# Side-chain replacements in a minibinder against a cyanobacterial SRPBCC protein

The target is an SRPBCC domain-containing protein from Cyanophyceae, possibly a single domain of it: MNTSSEDPLAIAQEIDIAASCTDVWQVLSDLAAHNSWNSAFHVEAAPTPLQPGAQVRICAAPDTDQARVFTAEILDVVAPTLLSWRGGQPGVFEGIHRFELYELEPQQTRLVNRETFSGEMAAEVLQMSRAALTAEFDVFNQALKHNVESVYG

The starting design is a 72-residue helical minibinder: MEEELKKERKYALKLLQKLIKFMKKARKEAAESDTSFEELTDPGSNFWWIFKIILKALIEVLRRIAEMRRRQ

Predicted complex (target, then binder):
Amino acid sequence: MNTSSEDPLAIAQEIDIAASCTDVWQVLSDLAAHNSWNSAFHVEAAPTPLQPGAQVRICAAPDTDQARVFTAEILDVVAPTLLSWRGGQPGVFEGIHRFELYELEPQQTRLVNRETFSGEMAAEVLQMSRAALTAEFDVFNQALKHNVESVYG
Amino acid sequence: MEEELKKERKYALKLLQKLIKFMKKARKEAAESDTSFEELTDPGSNFWWIFKIILKALIEVLRRIAEMRRRQ
């Protein structure tokens, strides 16, 4: 894989989905429904309404020995192109997670699933965990693609 | 070899110092909130996940140091 990053404290994985940004957004932004399709993380408590400042409780990598629970704060809700949140342990290992949707064609969307990390232990945690976290991002991307294309395809 | 051993020992000390600092911070937070220490050290929490990762890194460095010392 020849992805190049000038930021060693970031992970980004992308996937192309055969659907419109609006259709992808409908699935992505319905956090309460994630548990029916999203094997990369479970939404333990979804905010109502979904808006900046709201909190979401997430269990990443559920049902594995890497499972971990945290509360994230919603930062951006810009339909149909950007959902983002801040999660993790402030000052120690914190991430800003961004789900970015780009229209390639009317029925072709590129998702960029990106996270930037900060905190006193971010470098060490990423040095040990980059491969596993990247795999989790890919699991999410494939699950979203599959669900959207099955519903709207 | 001697330069590599010195570098690995310094890195091991750095990781140990970070683990100690991390544990001290967790104890302080548990003392300052109604949240029990068990919740902050719950195996399912993000805190424990981070702790295990840094501990694994330290163990790997110590294993390398032990191997280098046997070659002397």

The site spans a target helix (E124, V125, Q127, M128, S129), a strand (R68, V69, F70) and nearby loops carrying Q66, Q89, V92, F93, E120 and M121. The binder meets it with helix 1, helix 3 and the loop leading into helix 3. Below, residues numbered up to 60 are the binder's, and higher numbers are the target's.

All structures and effects on binding are computational predictions for the interface, not measurements. Each candidate is compared with its parent, the best design up to that point.

## 1. A57->L

Replacing A57 in helix 3 with leucine improves predicted binding. Alanine touches only the target's M128, whereas leucine also lies against E124 and Q127. The larger nonpolar side chain probably covers more of the target helix, including the aliphatic stems of these polar residues. This candidate becomes the parent.

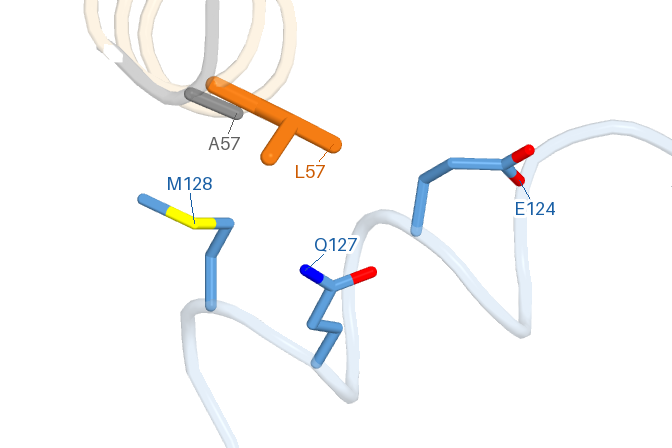
A57->L beside E124, Q127 and M128, with the old side chain gray, the new one orange and target residues blue. Only one of the repeated predictions is pictured each time, with dashes for its possible hydrogen bonds; the text follows the consensus of the predictions, so the two can differ.

## 2. K21->M and L57->H

Together, K21->M in helix 1 and L57->H sharply reduce predicted binding. Methionine gives up the salt bridge to the target's E120, although the binder's K25 forms one instead. Histidine keeps M128 but loses E124 and Q127. A polar ring may suit this surface poorly, but the pair leaves the cause uncertain. The parent stays.

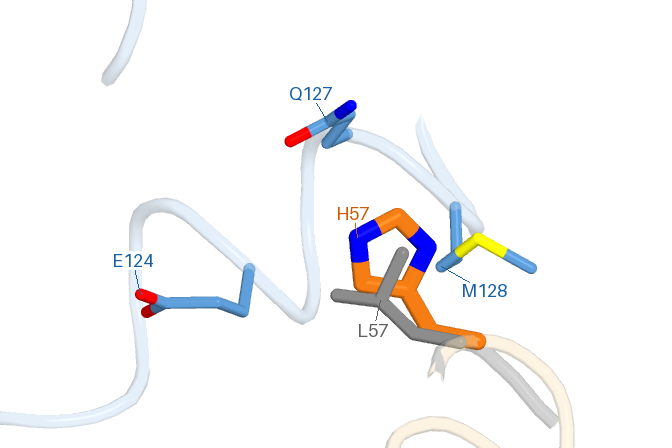
L57->H with target residues E124, Q127 and M128.

## 3. K52->M and K56->F

The helix 3 replacements K52->M and K56->F are computed to be strongly unfavorable. K52 only grazes the target's D65, and methionine has no stable contact. K56 rests on M128, which phenylalanine scarcely reaches. These modest changes do not explain so large a drop, and neither replacement is kept.

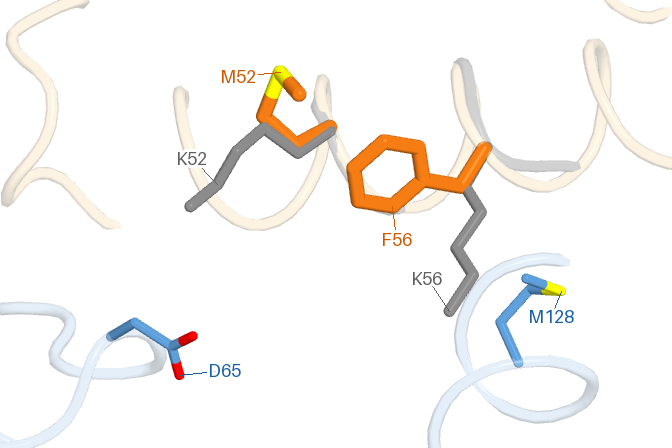
K52->M and K56->F with the target's D65 and M128.

## 4. K18->F and N46->Q

With K18->F in helix 1 and N46->Q in helix 3, predicted binding is improved. K18 forms a salt bridge with the target's E124 and a hydrogen bond to the E120 backbone. Phenylalanine trades these for packing against V92, E120 and M121, while the binder's K14 takes over the salt bridge and L15 settles on M121. Q46 preserves asparagine's backbone hydrogen bond with V69 and its contact with F70.

Burying the nonpolar patch around V92 and M121 is a plausible explanation, though neither replacement is tested alone. Both pass into the new parent.

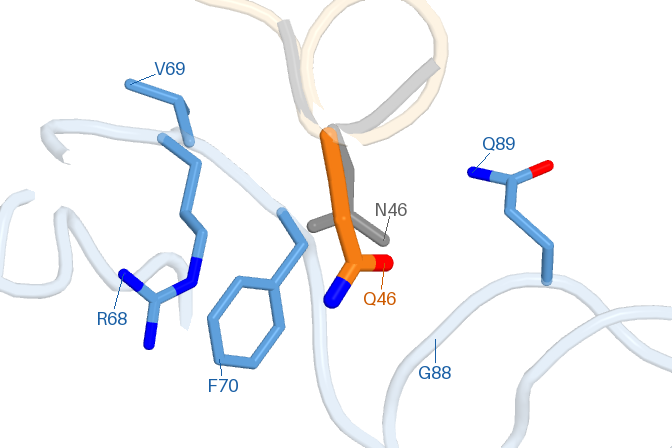
N46->Q among target residues R68, V69, F70, G88 and Q89.

## 5. W49->V

Predicted binding is reduced when W49 in helix 3 becomes valine. Tryptophan hydrogen-bonds to the target's Q66 and fits among Q66, R68, F93, V125, S129 and L133. Valine retains only R68, and the binder's Q46 loses its backbone bond with V69. The pocket appears to need a large side chain, so W49 stays.

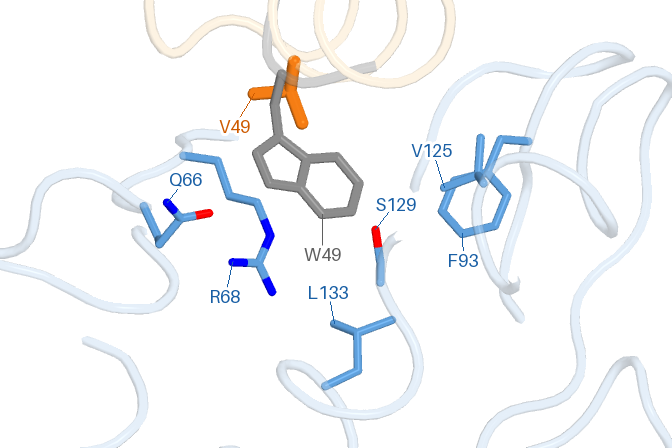
W49->V with the target's Q66, R68, F93, V125, S129 and L133.

## 6. Y11->T and S45->T

Combining Y11->T in helix 1 with S45->T in the loop leaves predicted binding essentially unchanged. Y11's hydrogen bond, made to the target's E124 in this parent, disappears. Position 45 brushes R68 and V69 with either side chain. Both positions seem peripheral, and the parent is retained.

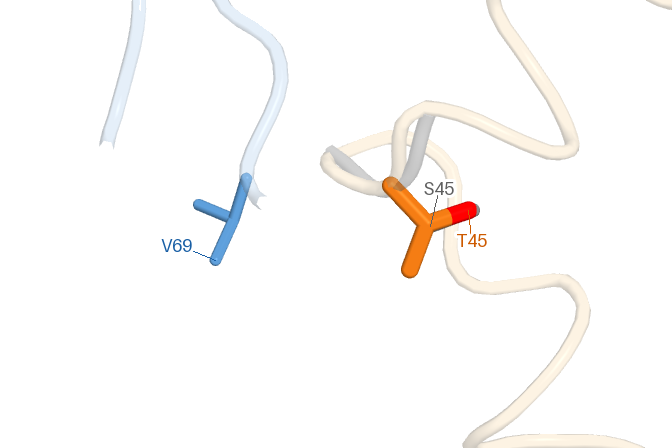
S45->T next to the target's V69.

## 7. K21->E

The charge reversal K21->E is computed to be roughly neutral. It removes the salt bridge with the target's E120, and glutamate finds no lasting partner. That ion pair probably contributes little, as is common where water competes for the charges. This casts suspicion on L57->H in candidate 2. The parent keeps K21.

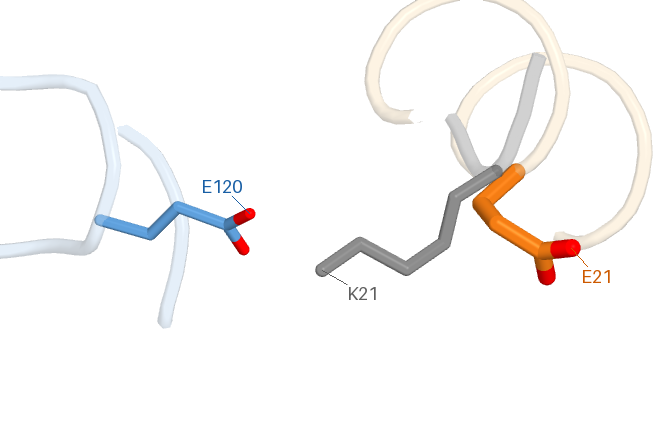
K21->E and the target's E120.

## 8. I54->V and K56->F

Predicted binding is about the same with I54->V and K56->F in helix 3. The shorter valine holds the target's M121 but lets go of E124, and phenylalanine rests on M128 as lysine does. F56 is therefore tolerable here, so the drop in candidate 3 may reflect K52->M or the different parent. Neither replacement is carried forward.

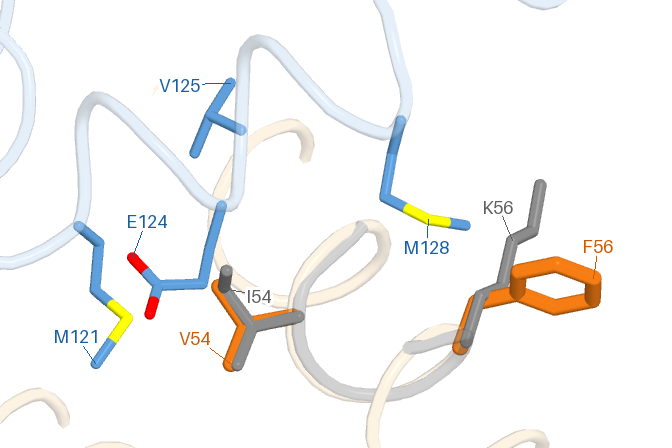
I54->V and K56->F facing target residues M121, E124, V125 and M128.

## 9. Y11->I

On its own, Y11->I makes no appreciable difference to predicted binding. Isoleucine cannot make tyrosine's hydrogen bond to the target's E124 and gains no regular contact. As in candidate 6, the bond looks dispensable. The parent is unchanged.

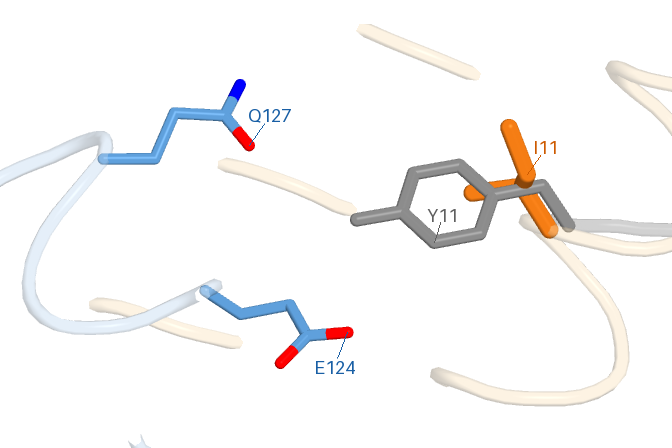
Y11->I near the target's E124 and Q127.

## 10. Q46->L and W49->I

The pair Q46->L and W49->I is computed to be unfavorable. L46 touches the target's G88 but loses F70 and the backbone bond with V69. I49 reaches only R68, as valine does in candidate 5. An underfilled pocket is again a likely cause, although L46 may also contribute. Both are discarded.

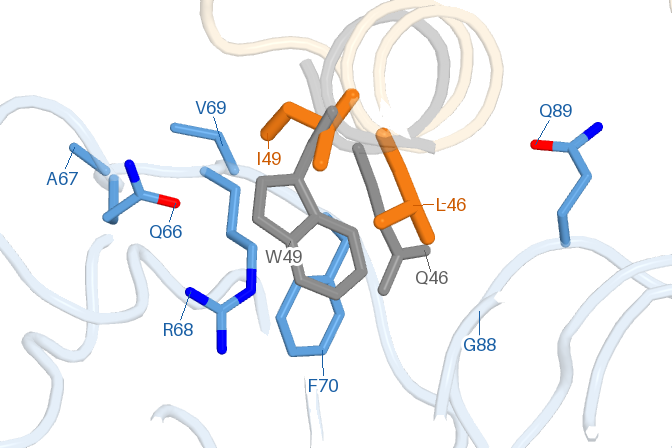
Q46->L and W49->I with the target's Q66 through F70, G88 and Q89.

## 11. L15->V and G44->A

L15->V in helix 1 and G44->A in the loop together reduce predicted binding. Valine hardly reaches the target's M121, on which leucine rests, while alanine preserves the backbone bond with V69. Elsewhere, the K14 salt bridge to E124 is lost, as is the packing of W49 on V125 and I54 on M121. Looser packing or a loop constrained by losing glycine could be responsible. The parent stands.

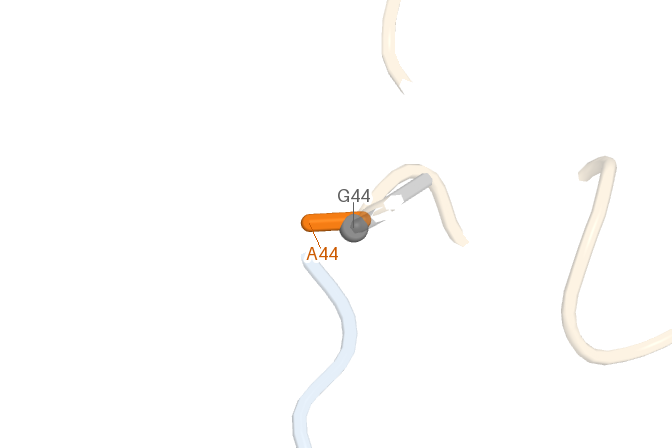
G44->A, with no target residue near enough to be drawn.

## 12. L57->Q

A large reduction in predicted binding follows L57->Q. Leucine lies against the target's E124 and M128, whereas glutamine only skims M128. Taken with the alanine and histidine results, this suggests that position 57 needs both reach and a nonpolar surface. L57 is retained.

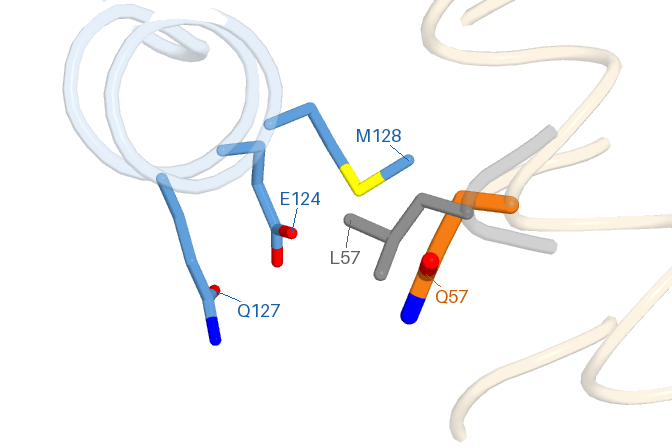
L57->Q opposite target residues E124, Q127 and M128.

## 13. Y11->L

Y11->L leaves predicted binding about where it was. Like threonine and isoleucine, leucine drops the hydrogen bond to the target's E124 and makes no stable contact of its own. New packing of K14 on M121 and I54 on V125 brings no evident benefit, and the parent remains.

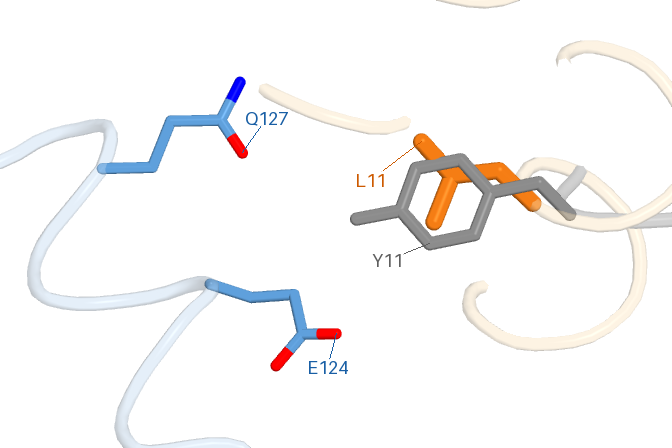
Y11->L alongside the target's E124 and Q127.

## 14. K14->R

Exchanging K14 in helix 1 for arginine is computed to be neither favorable nor unfavorable. Both side chains form a salt bridge with the target's E124, so either positive group seems adequate. Lysine stays.

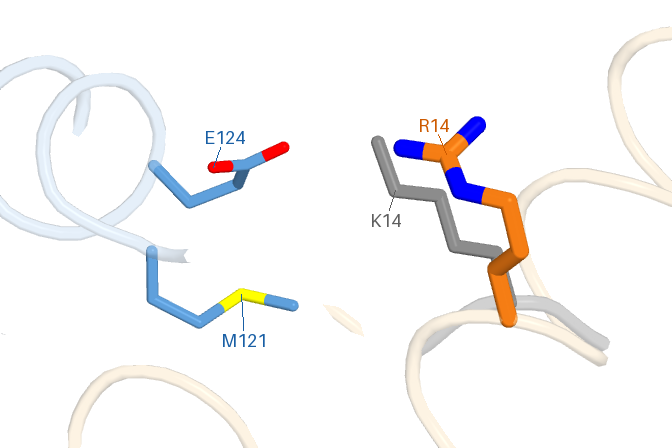
K14->R with target residues M121 and E124.

## 15. T41->E and I53->E

Introducing T41->E in helix 2 and I53->E in helix 3 improves predicted binding. Position 41 has no persistent target contact before or after. E53 lies against the target's V125 and M128 as isoleucine does, presumably through its aliphatic stem. Elsewhere, the binder's E39 gains a hydrogen bond to Q89, Q46 gains one to the G88 backbone, and I54 reaches V125.

Similar contacts arise in candidates that do not improve, so they do not clearly explain the gain, and neither glutamate can be credited alone. This candidate becomes the parent.

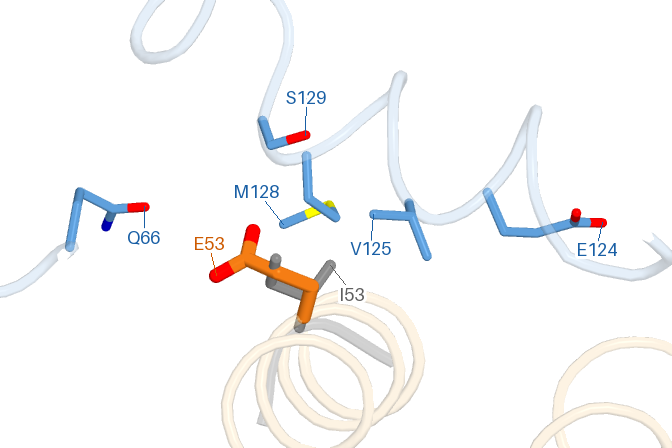
I53->E amid the target's Q66, E124, V125, M128 and S129.

## 16. Y11->L and A30->L

Predicted binding is reduced by Y11->L with A30->L, both in helix 1. Y11 now only brushes the target's E124 and Q127, and neither leucine makes a stable target contact, nor does the original A30. L15 leaves M121, and Q46 loses its bond to G88. Because Y11->L is neutral in the previous parent, an indirect effect of the bulkier L30 is plausible but unproven. The pair is dropped.

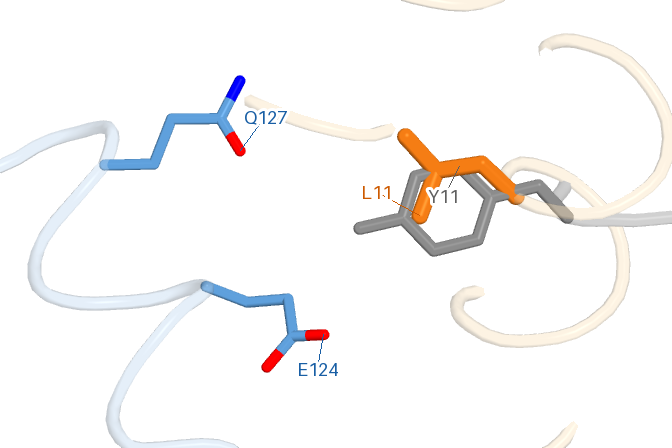
Y11->L shown with target residues E124 and Q127.

## 17. K21->L and W49->Y

K21->L combined with W49->Y is computed to be unfavorable. Leucine forfeits the salt bridge to the target's E120. Tyrosine keeps R68 and F93 and hydrogen-bonds to S129, but loses Q66 and V125, and the backbone bond between Q46 and V69 also goes. Since candidate 7 tolerates losing the salt bridge, the smaller ring is the likelier cause. The parent is kept.

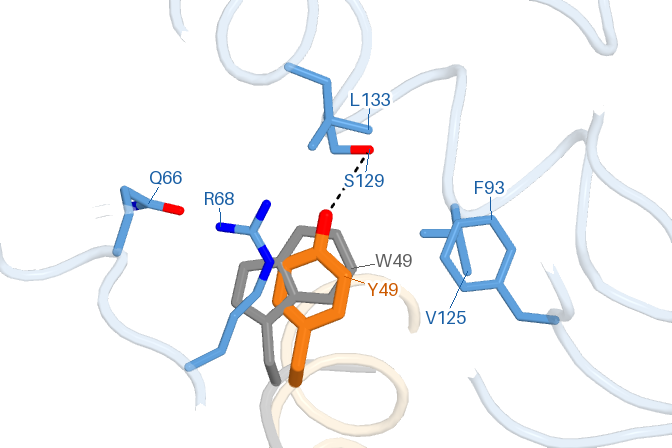
W49->Y with target residues Q66, R68, F93, V125, S129 and L133.

## The resulting design

The best design overall is candidate 15: MEEELKKERKYALKLLQFLIKFMKKARKEAAESDTSFEELEDPGSQFWWIFKEILKLLIEVLRRIAEMRRRQ

It carries K18->F, T41->E, N46->Q, I53->E and A57->L. Its predicted binding is greatly improved over the starting design, and its interface is modelled with confidence.

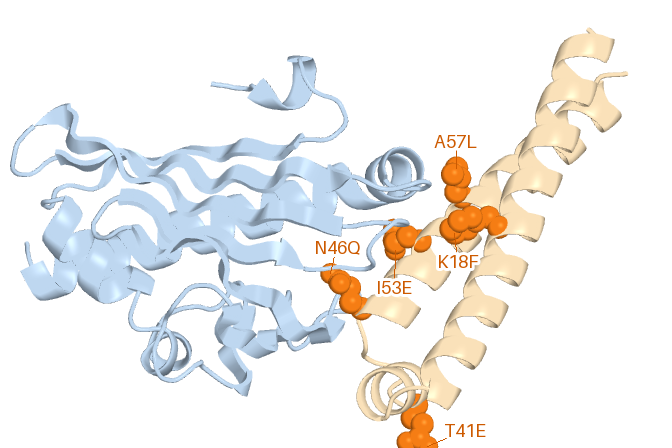
The final complex, with the target pale blue, the binder pale orange and side chains that differ from the start as orange spheres.

## What the target asks of a binder

The predictions favor tryptophan at binder position 49, filling the pocket lined by the target's Q66, R68, F93, V125 and S129, and leucine at 57, against E124 and M128. These positions have the clearest evidence. Smaller side chains at 49 and polar ones at 57 are best avoided.

The favored design also covers the target's V92, F93 and M121 with nonpolar side chains from L15, F18, F22, I50 and I54. G44 and Q46 pair their backbones with V69, a bond that Q46 loses in every candidate replacing W49. F18, Q46, E41 and E53 are supported only in the pairs that introduce them, though E53 shows that a charged residue can sit against V125 and M128.

Polar contacts at the rim appear more negotiable. Position 11 accepts several side chains, 14 takes lysine or arginine, and 21 tolerates charge reversal. Added hydrophobicity at 11, 21, 30, 52 or 56 brings no predicted gain in the combinations tried. The predictions favor nonpolar bulk where it fits closely against the target's pocket and the surface around M121 and M128.